Researcher: The target is thioredoxin-like protein YtpP from Candidatus Izimaplasma: MNLKKLKNLKEFYDVVETEEKVVIYFSTTFCPDCVILNPYLRVLEKDFRDYNFYGCNRDRFIDLAKHLEIYGVPSFLVFEKGEETGRLVNKLRKSYIEVKTFIDSTITK

The starting antibody Fv, numbered sequentially along each chain: VH: QVQLQESGGGLVNLGGSMTLSCVASGFPFSIKMLSWVRQTPEKTLELVAAIRPGGDNKYYPDTLKGRVTISRDNAKKTLYLQMSSLNFEDTALYYCARDNNLFWYILYWGQGTTVTVSS VL: DIELTQSPPSLPVSLGDQVSISCRSSQSLLDFLYESSRHWYLQKPGQSPKLVIYKISKRNSGVPDRFSGSGSGTDFTLKISRVAAEDLGLYFCSQYFDLSTTFGSGTKLEIK

Folding the sequences together gives this model.
């Protein structure tokens, strides 16, 4: 699986502010729980076709992660038109069903 | 709809203490940055305190550090402000605010609760 | 902390006038986050402040297009092309910097 990867801080802000529906997936270079989740990221993209999914390496975006309090991975933020609509942030392993249920919950607001 | 309801204001003696509360609804409380902003009798707005979603990162102006504490209870969707050693300059209308996490603009303001410090 | 100088403190107008309110920060911030963290609020009589313009030039939901914002360097400006009665009140600029928000001193927009 290969999500589009954010390259720099400016791209992060451009994406979350200009795109209608965005999911940001936070991971690190060494992240066993992320490896387990990786096969399901393409399935999640298909489940939520109107959302654009991006990967963000927390090690490369450490100051941003501190500001957003992304203290564990794998973690997810959901944005619509520059407004955060949900977050699933912790250090725990997450299953496909947990992530899908989380994203579904942000849509029904 | 977003609602922010402050309470706990009133008349307090010089040197006293009080706690303000703000009960919130209509948004995902636990993931939003929150703040207290006060409006003085001269209509000046001042940030009193801010707290990030996780609750670990808190901000206070230098002039208020040591006598003001912000906290949040995400289960109760309630924001708190504790103030001690109150002086006349603390007389103000205190607003609970929901901030944007990225650029810190205040999207929603509460109705405010008045604190009056007297001798 | 950063200081904001807001001018003018009072702005008497006739309905239909074009007006500008300006803010100047004590220092130029050459950082995308901070340069973008400049906002405008309106407090109508008896009401809480409400967001009008955020991130220099973006209108909040429900704000009419007669409101516009601009800014660069140390200065940012709110313009109202044709003042309506519902635009009257107290305007505040704000700047986020280093985990802190500073507000301008306010501009009272009122009828002559």
């Amino acid at each position: 699986m290969n999500l589009k990867k954010l390259k720099n801080l400016k791209e992060f802000y451009d994406v979350v502010e200009t795109e209608e529906k965005v999911v940001i997936y936070f991971s690190t270079t060494f992240c066993p729980d992320c490896v387990i989740l990786n096969p399901y990221l393409r399935v999640l993209e298909k489940d939520f076709r109107d959302y654009n999914f991006y990967g963000c390496n927390r090690d490369r975006f450490i100051d941003l992660a501190k500001h957003l309090e992304i203290y564990g991975v794998p973690s997810f933020l959901v944005f619509e038109k520059g407004e955060e609509t949900g977050r699933l942030v912790n250090k725990l392993r997450k299953s496909y069903i947990e992530v899908k249920t989380f994203i579904d919950s942000t849509i029904t607001k | 709809q977003v609602q922010l309801q402050e309470s706990g204001g009133g008349l307090v003696n010089l040197g006293g203490s009080m706690t303000l509360s703000c009960v919130a609804s209509g948004f995902p409380f636990s993931i939003k940055m929150l703040s207290w902003v006060r409006q003085t009798p001269e209509k000046t707005l001042e940030l009193v305190a801010a707290i990030r979603p996780g609750g670990d990162n808190k901000y206070y102006p230098d002039t208020l550090k040591g006598r003001v504490t912000i906290s949040r209870d995400n289960a109760k969707k309630t924001l708190y402000l504790q103030m001690s050693s109150l002086n006349f300059e603390d007389t103000a209308l205190y607003y609970c605010a929901r901030d944007n996490n990225l650029f810190w603009y205040i999207l929603y303001w509460g109705q405010g609760t008045t604190v009056t410090v007297s001798s | 902390d950063i200081e904001l100088t807001q001018s003018p403190p009072s702005l008497p107008v006739s309905l239909g006038d074009q007006v500008s309110i300006s803010c100047r920060s004590s220092q130029s911030l050459l950082d995308f986050l901070y340069e973008s963290s400049r906002h405008w609020y309106l407090q109508k009589p008896g009401q809480s402040p409400k967001l009008v313009i955020y991130k220099i030039s973006k209108r909040n939901s429900g704000v009419p297009d007669r409101f516009s914002g601009s800014g660069s360097g140390t200065d940012f400006t709110l313009k109202i092309s044709r003042v309506a009665a519902e635009d009257l009140g107290l305007y505040f600029c704000s700047q986020y910097f280093d985990l802190s928000t500073t507000f301008g001193s306010g501009t009272k927009l009122e009828i002559k």

Where do they meet?

Modeller: The target offers a largely hydrophobic patch around Y13, a helix and loop bearing H67 and E69, and a strand spanning E83 to R87. All structures and binding effects here are computational inferences, not observations.

Researcher: Heavy-chain R52 packs against target H67 and E69 and hydrogen-bonds to H67's backbone; light-chain L99 has no steady contact. What happens to predicted binding with R52G and L99I?

Modeller: It's roughly unchanged, so the incumbent, our best design so far, stays. G52 grazes E69 and I99 grazes H67. New contacts elsewhere, including heavy-chain P53 against E69, may compensate for the arginine.

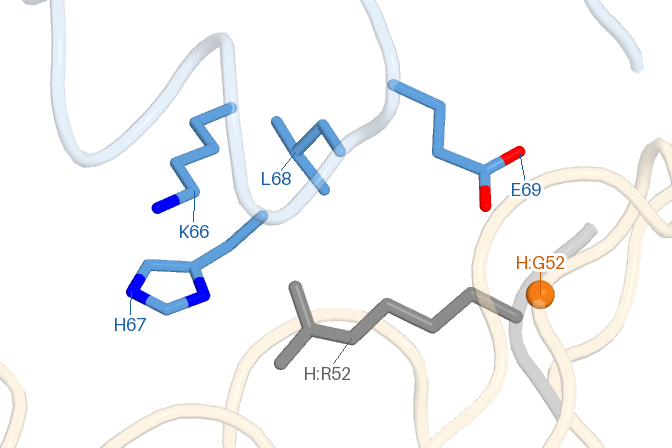
Heavy-chain R52G near target H67 and E69, with old side chains gray, new ones orange and target residues blue. Each close-up shows one of several predicted models, with close polar atoms joined by dashes; some don't hold up in repeat predictions, and the text doesn't count them.

Researcher: Heavy-chain I31, in CDR-H1, lies against target E84, T85 and G86; heavy-chain G55 has no steady contact. Do I31W and G55H leave predicted binding unchanged?

Modeller: No, it goes down, and no reliable pose emerges. Tryptophan may be too bulky against the strand, though either mutation could be responsible.

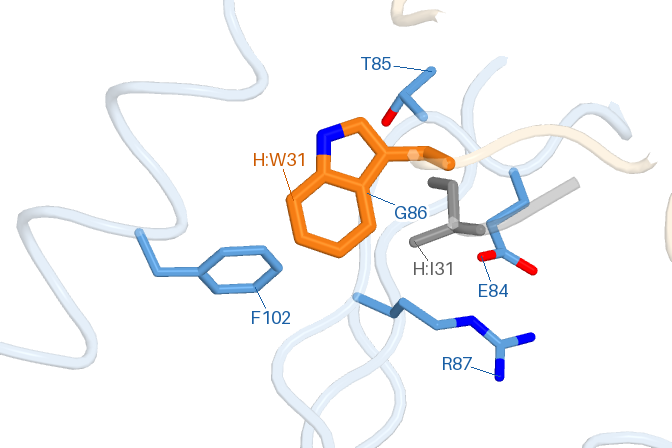
Heavy-chain I31W beside target E84 to R87.

Researcher: Heavy-chain P53 brushes target E69, and heavy-chain W104 makes no lasting contact. Would P53I and W104L make predicted binding worse or better?

Modeller: Better, and both join the incumbent. I53 packs against R87 and makes a backbone hydrogen bond to E69, L104 meets H67, and heavy-chain L102 reaches V16. The aliphatic side chains seem to fit better, but their contributions aren't separable.

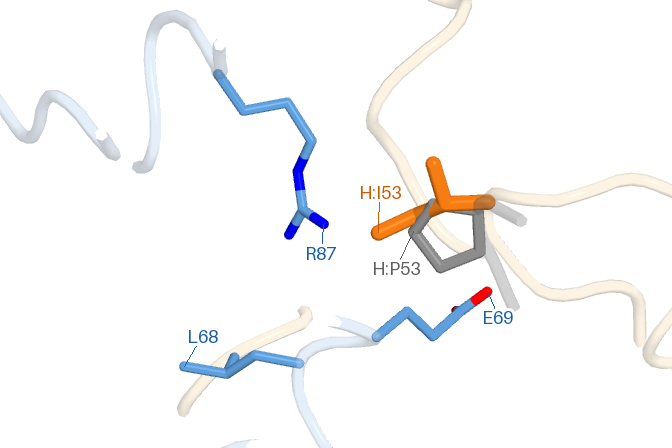
Heavy-chain P53I near target E69 and R87.

Researcher: Heavy-chain K32 salt-bridges target E83 and hydrogen-bonds to E84's backbone. Heavy-chain L102, in CDR-H3, nestles against F12, Y13, V16 and F79. Up, down or flat: how do K32Q and L102D affect predicted binding?

Modeller: Sharply down, with no dependable pose. Glutamine removes the charge pairing, and aspartate would bring a charge into a hydrophobic patch; both plausibly hurt.

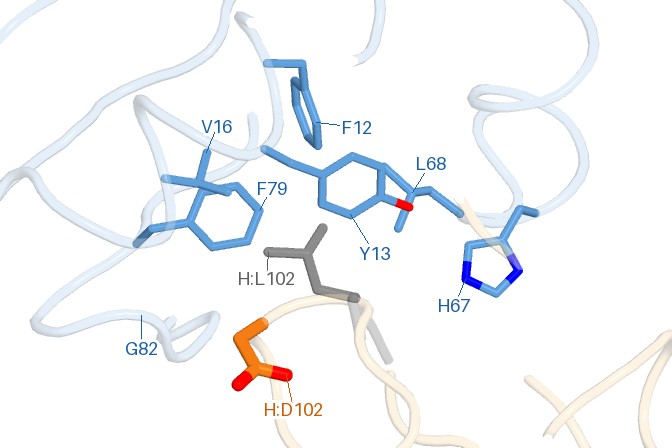
Heavy-chain L102D, laid onto the earlier pose, near target F12, Y13, V16 and F79.

Researcher: Heavy-chain R52 now salt-bridges target E69 and still bonds to H67's backbone, while L102 occupies that patch. I suggest R52L with L102F would impair predicted recognition. True?

Modeller: True. L52 merely packs against E69; F102 keeps Y13, V16 and F79 but loses F12. Lost polar bonds or a poorer aromatic fit could explain it.

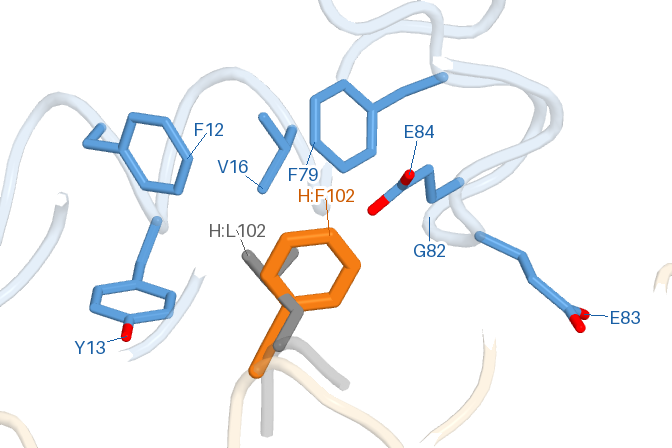
Heavy-chain L102F near target F12, Y13, V16 and F79.

Researcher: Heavy-chain K32 holds target E83 and E84, and light-chain framework Y54 skims E17. What does the prediction say about K32R with Y54N?

Modeller: Binding is about the same, so neither is kept. R32 preserves both of lysine's interactions, suggesting either positive side chain serves. N54 loses contact, while light-chain K58 gains a salt bridge to E17.

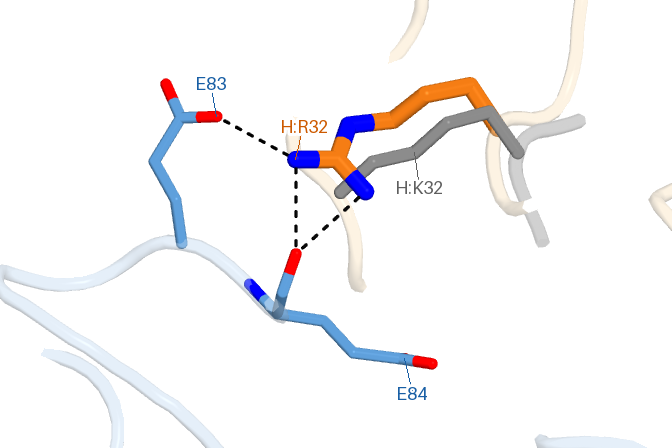
Heavy-chain K32R beside target E83 and E84.

Researcher: Heavy-chain F103 rests on target Y13 and E17, and heavy-chain L107 grazes E83. Do F103L and L107V leave modelled binding unchanged?

Modeller: Essentially, yes; the incumbent stays. Neither new residue holds a contact, but light-chain K58 pairs with E17 and light-chain Y96 meets H67, perhaps offsetting the losses.

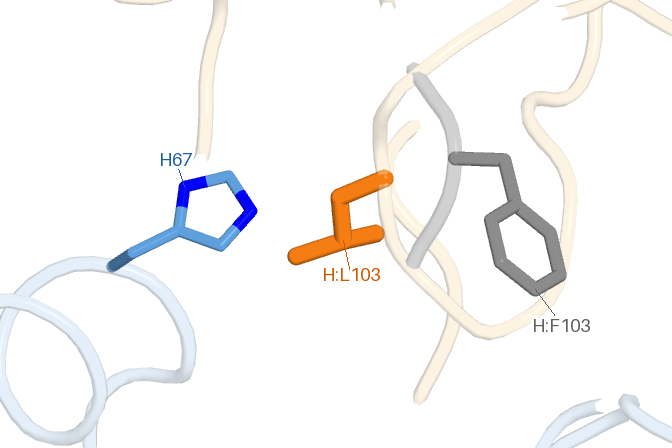
Heavy-chain F103L near target H67, with the old binder laid onto the new pose.

Researcher: Heavy-chain I31 covers target E84 through R87, and R52 bonds to H67 and E69. Would I31Y with R52L be predicted to bind worse or better?

Modeller: Worse, with no trustworthy pose. A large ring may again crowd the strand, although R52L also featured in an earlier setback.

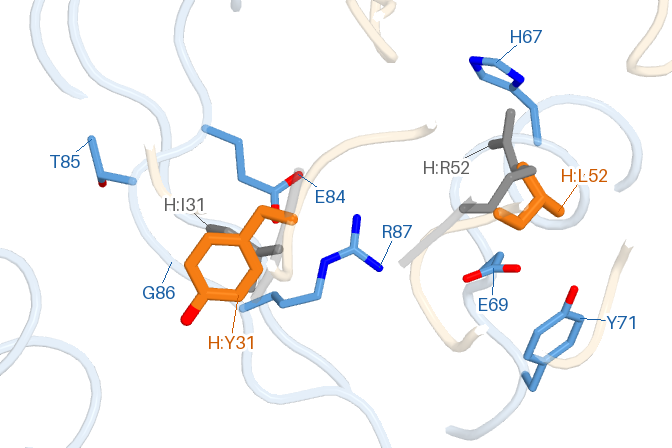
Heavy-chain I31Y and R52L near target H67, E69 and E84 to R87.

Researcher: Neither heavy-chain M33 nor light-chain L29 steadily touches the target. Is predicted binding up, down or flat with M33K and L29V?

Modeller: Up, and both carry forward. K33 hydrogen-bonds to H67's backbone, while V29 stays out of contact. Lysine's long reach and charged tip are the likelier explanation, though not isolated, and some CDR-H3 contacts with H67 and V16 disappear.

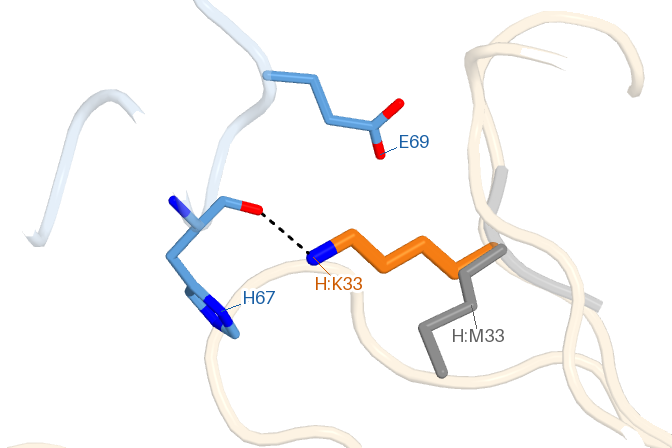
Heavy-chain M33K near target H67 and E69.

Researcher: In this incumbent, heavy-chain R52 only packs against target E69, and G55 has no steady contact. Suppose I say R52A with heavy-chain G55P would impair predicted recognition. True?

Modeller: Not true; it improves, and both are kept. A52 hardly reaches E69 and P55 makes no lasting contact, but heavy-chain K33 adds a second hydrogen bond to H67 and heavy-chain P28 meets T85. Alanine may free space while proline stiffens CDR-H2.

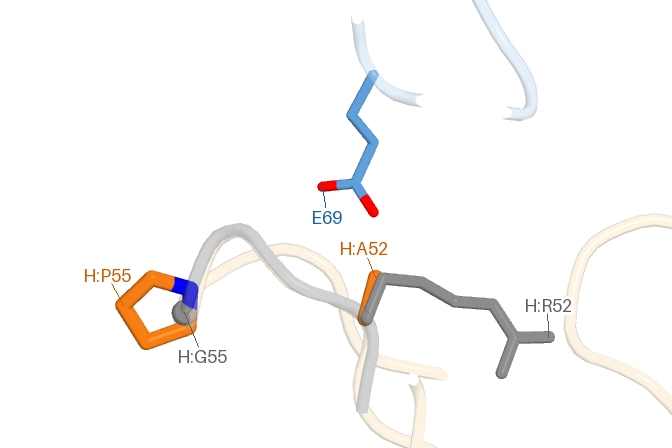
Heavy-chain R52A and G55P near target E69.

Researcher: Heavy-chain P28 sits on target T85, and I31 spans E84 through R87. What happens to computed binding with P28L and I31H?

Modeller: It weakens. L28 keeps T85, but H31 retains only R87, and light-chain L33 loses L64. Histidine probably follows the strand less closely than isoleucine.

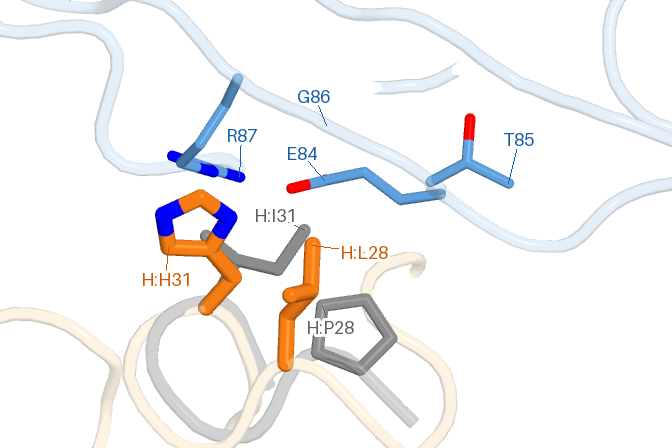
Heavy-chain I31H and P28L beside target E84 to R87.

Researcher: Starting from those same incumbent contacts, do heavy-chain P28L and I31T leave predicted binding unchanged?

Modeller: No, it drops. T31 also holds only R87, L28 just brushes T85, and light-chain L33 loses L9 and L64. Isoleucine's size and hydrophobicity both seem useful, but P28L is shared by these two steps and could contribute.

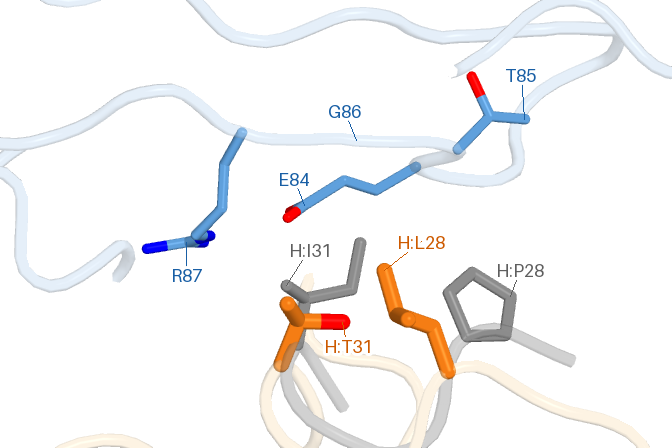
Heavy-chain I31T and P28L beside target E84 to R87.

Researcher: Heavy-chain G54 makes a backbone hydrogen bond to target E69; light-chain L33 packs against L9, Y13, L64 and H67. Would G54H with L33M make modelled binding worse or better?

Modeller: Neither, so the incumbent stands. H54 keeps the backbone bond, which needs no particular side chain. M33 trades Y13 for D63, apparently a comparable hydrophobic fit.

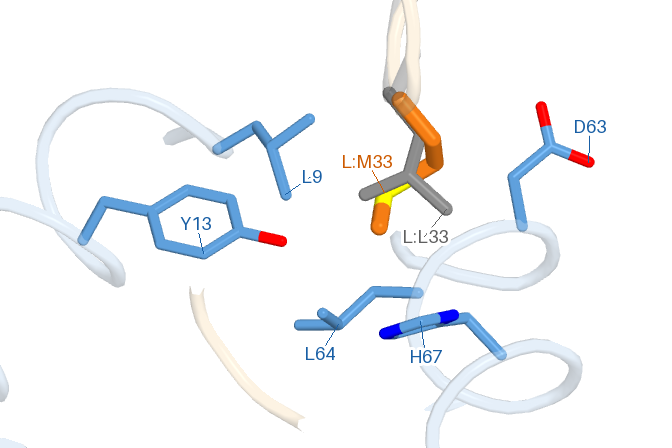
Light-chain L33M among target L9, Y13, D63, L64 and H67.

Researcher: Heavy-chain K32 still bonds to target E83 and E84, and light-chain F32 leans on L9. Up, down or flat for predicted binding with heavy-chain K32H and light-chain F32P?

Modeller: Down. Both replacements only graze those partners, and light-chain L33 loses Y13. Short, mostly neutral histidine seems a poor substitute for lysine, though proline may share the blame.

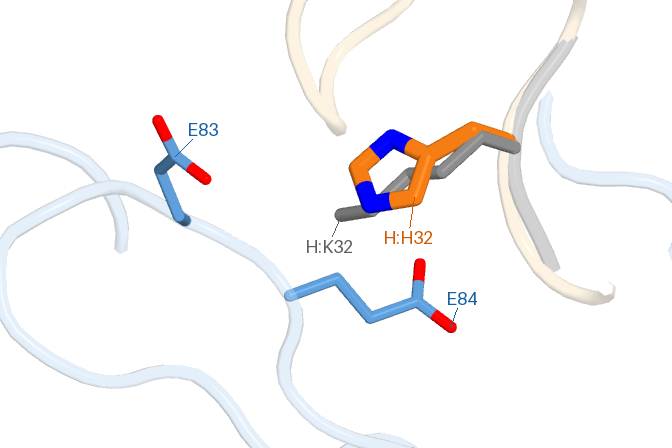
Heavy-chain K32H beside target E83 and E84.

Researcher: Heavy-chain K33 hydrogen-bonds to target H67's backbone and side chain; light-chain K55 brushes Y13 and E17. My claim is that K33Y with K55V would impair predicted recognition. True?

Modeller: True. Y33 keeps only the backbone bond, V55 loses contact, and neighbouring contacts rearrange. Removing two positive charges near an acidic surface may also cost something.

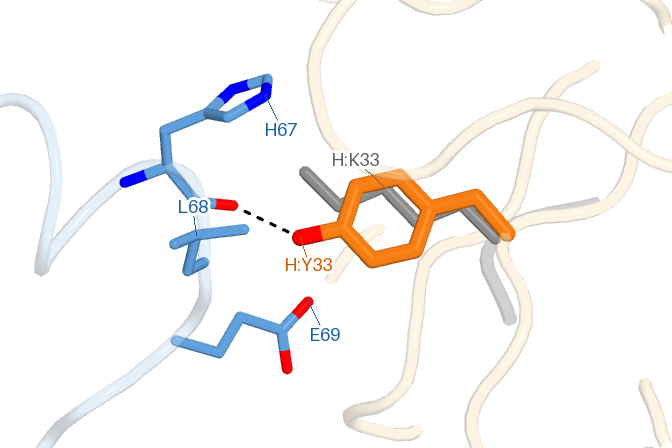
Heavy-chain K33Y near target H67, L68 and E69.

Researcher: Which design comes out best?

Modeller: The one with heavy-chain M33K, R52A, P53I, G55P and W104L plus light-chain L29V. Its predicted binding is far better than the start's, with moderate confidence in the interface. Its sequence is: VH: QVQLQESGGGLVNLGGSMTLSCVASGFPFSIKKLSWVRQTPEKTLELVAAIAIGPDNKYYPDTLKGRVTISRDNAKKTLYLQMSSLNFEDTALYYCARDNNLFLYILYWGQGTTVTVSS VL: DIELTQSPPSLPVSLGDQVSISCRSSQSVLDFLYESSRHWYLQKPGQSPKLVIYKISKRNSGVPDRFSGSGSGTDFTLKISRVAAEDLGLYFCSQYFDLSTTFGSGTKLEIK

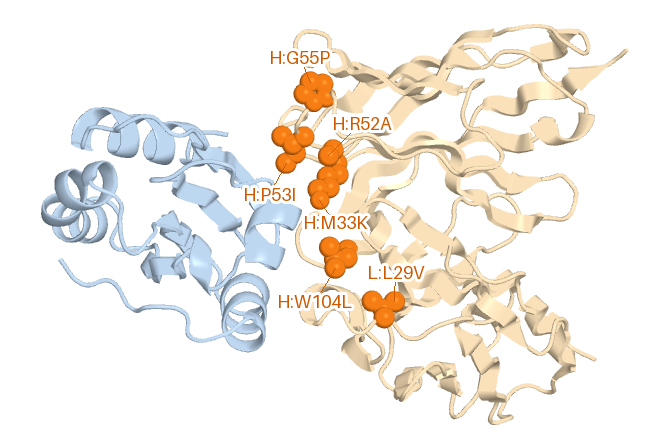
The final complex, with the target pale blue, the binder pale orange and mutated side chains as orange spheres.

Researcher: So what does this target want from a binder?

Modeller: On the heavy chain, the predictions favor isoleucine at 31 along the target strand, lysine or arginine at 32 for E83, and lysine at 33 for H67. They favor leucine at 102 in the Y13 patch, aliphatic residues at 53 and 104 beside E69 and H67, and, with K33 and P55 present, alanine at 52. Light-chain 33 suits leucine or methionine between L9 and L64.

They disfavor aromatic or polar replacements at heavy-chain 31, losing the charge at 32 or 33, leucine at 28 or 52, and aspartate or phenylalanine at 102. Because every step pairs two mutations, each single-position preference remains an inference.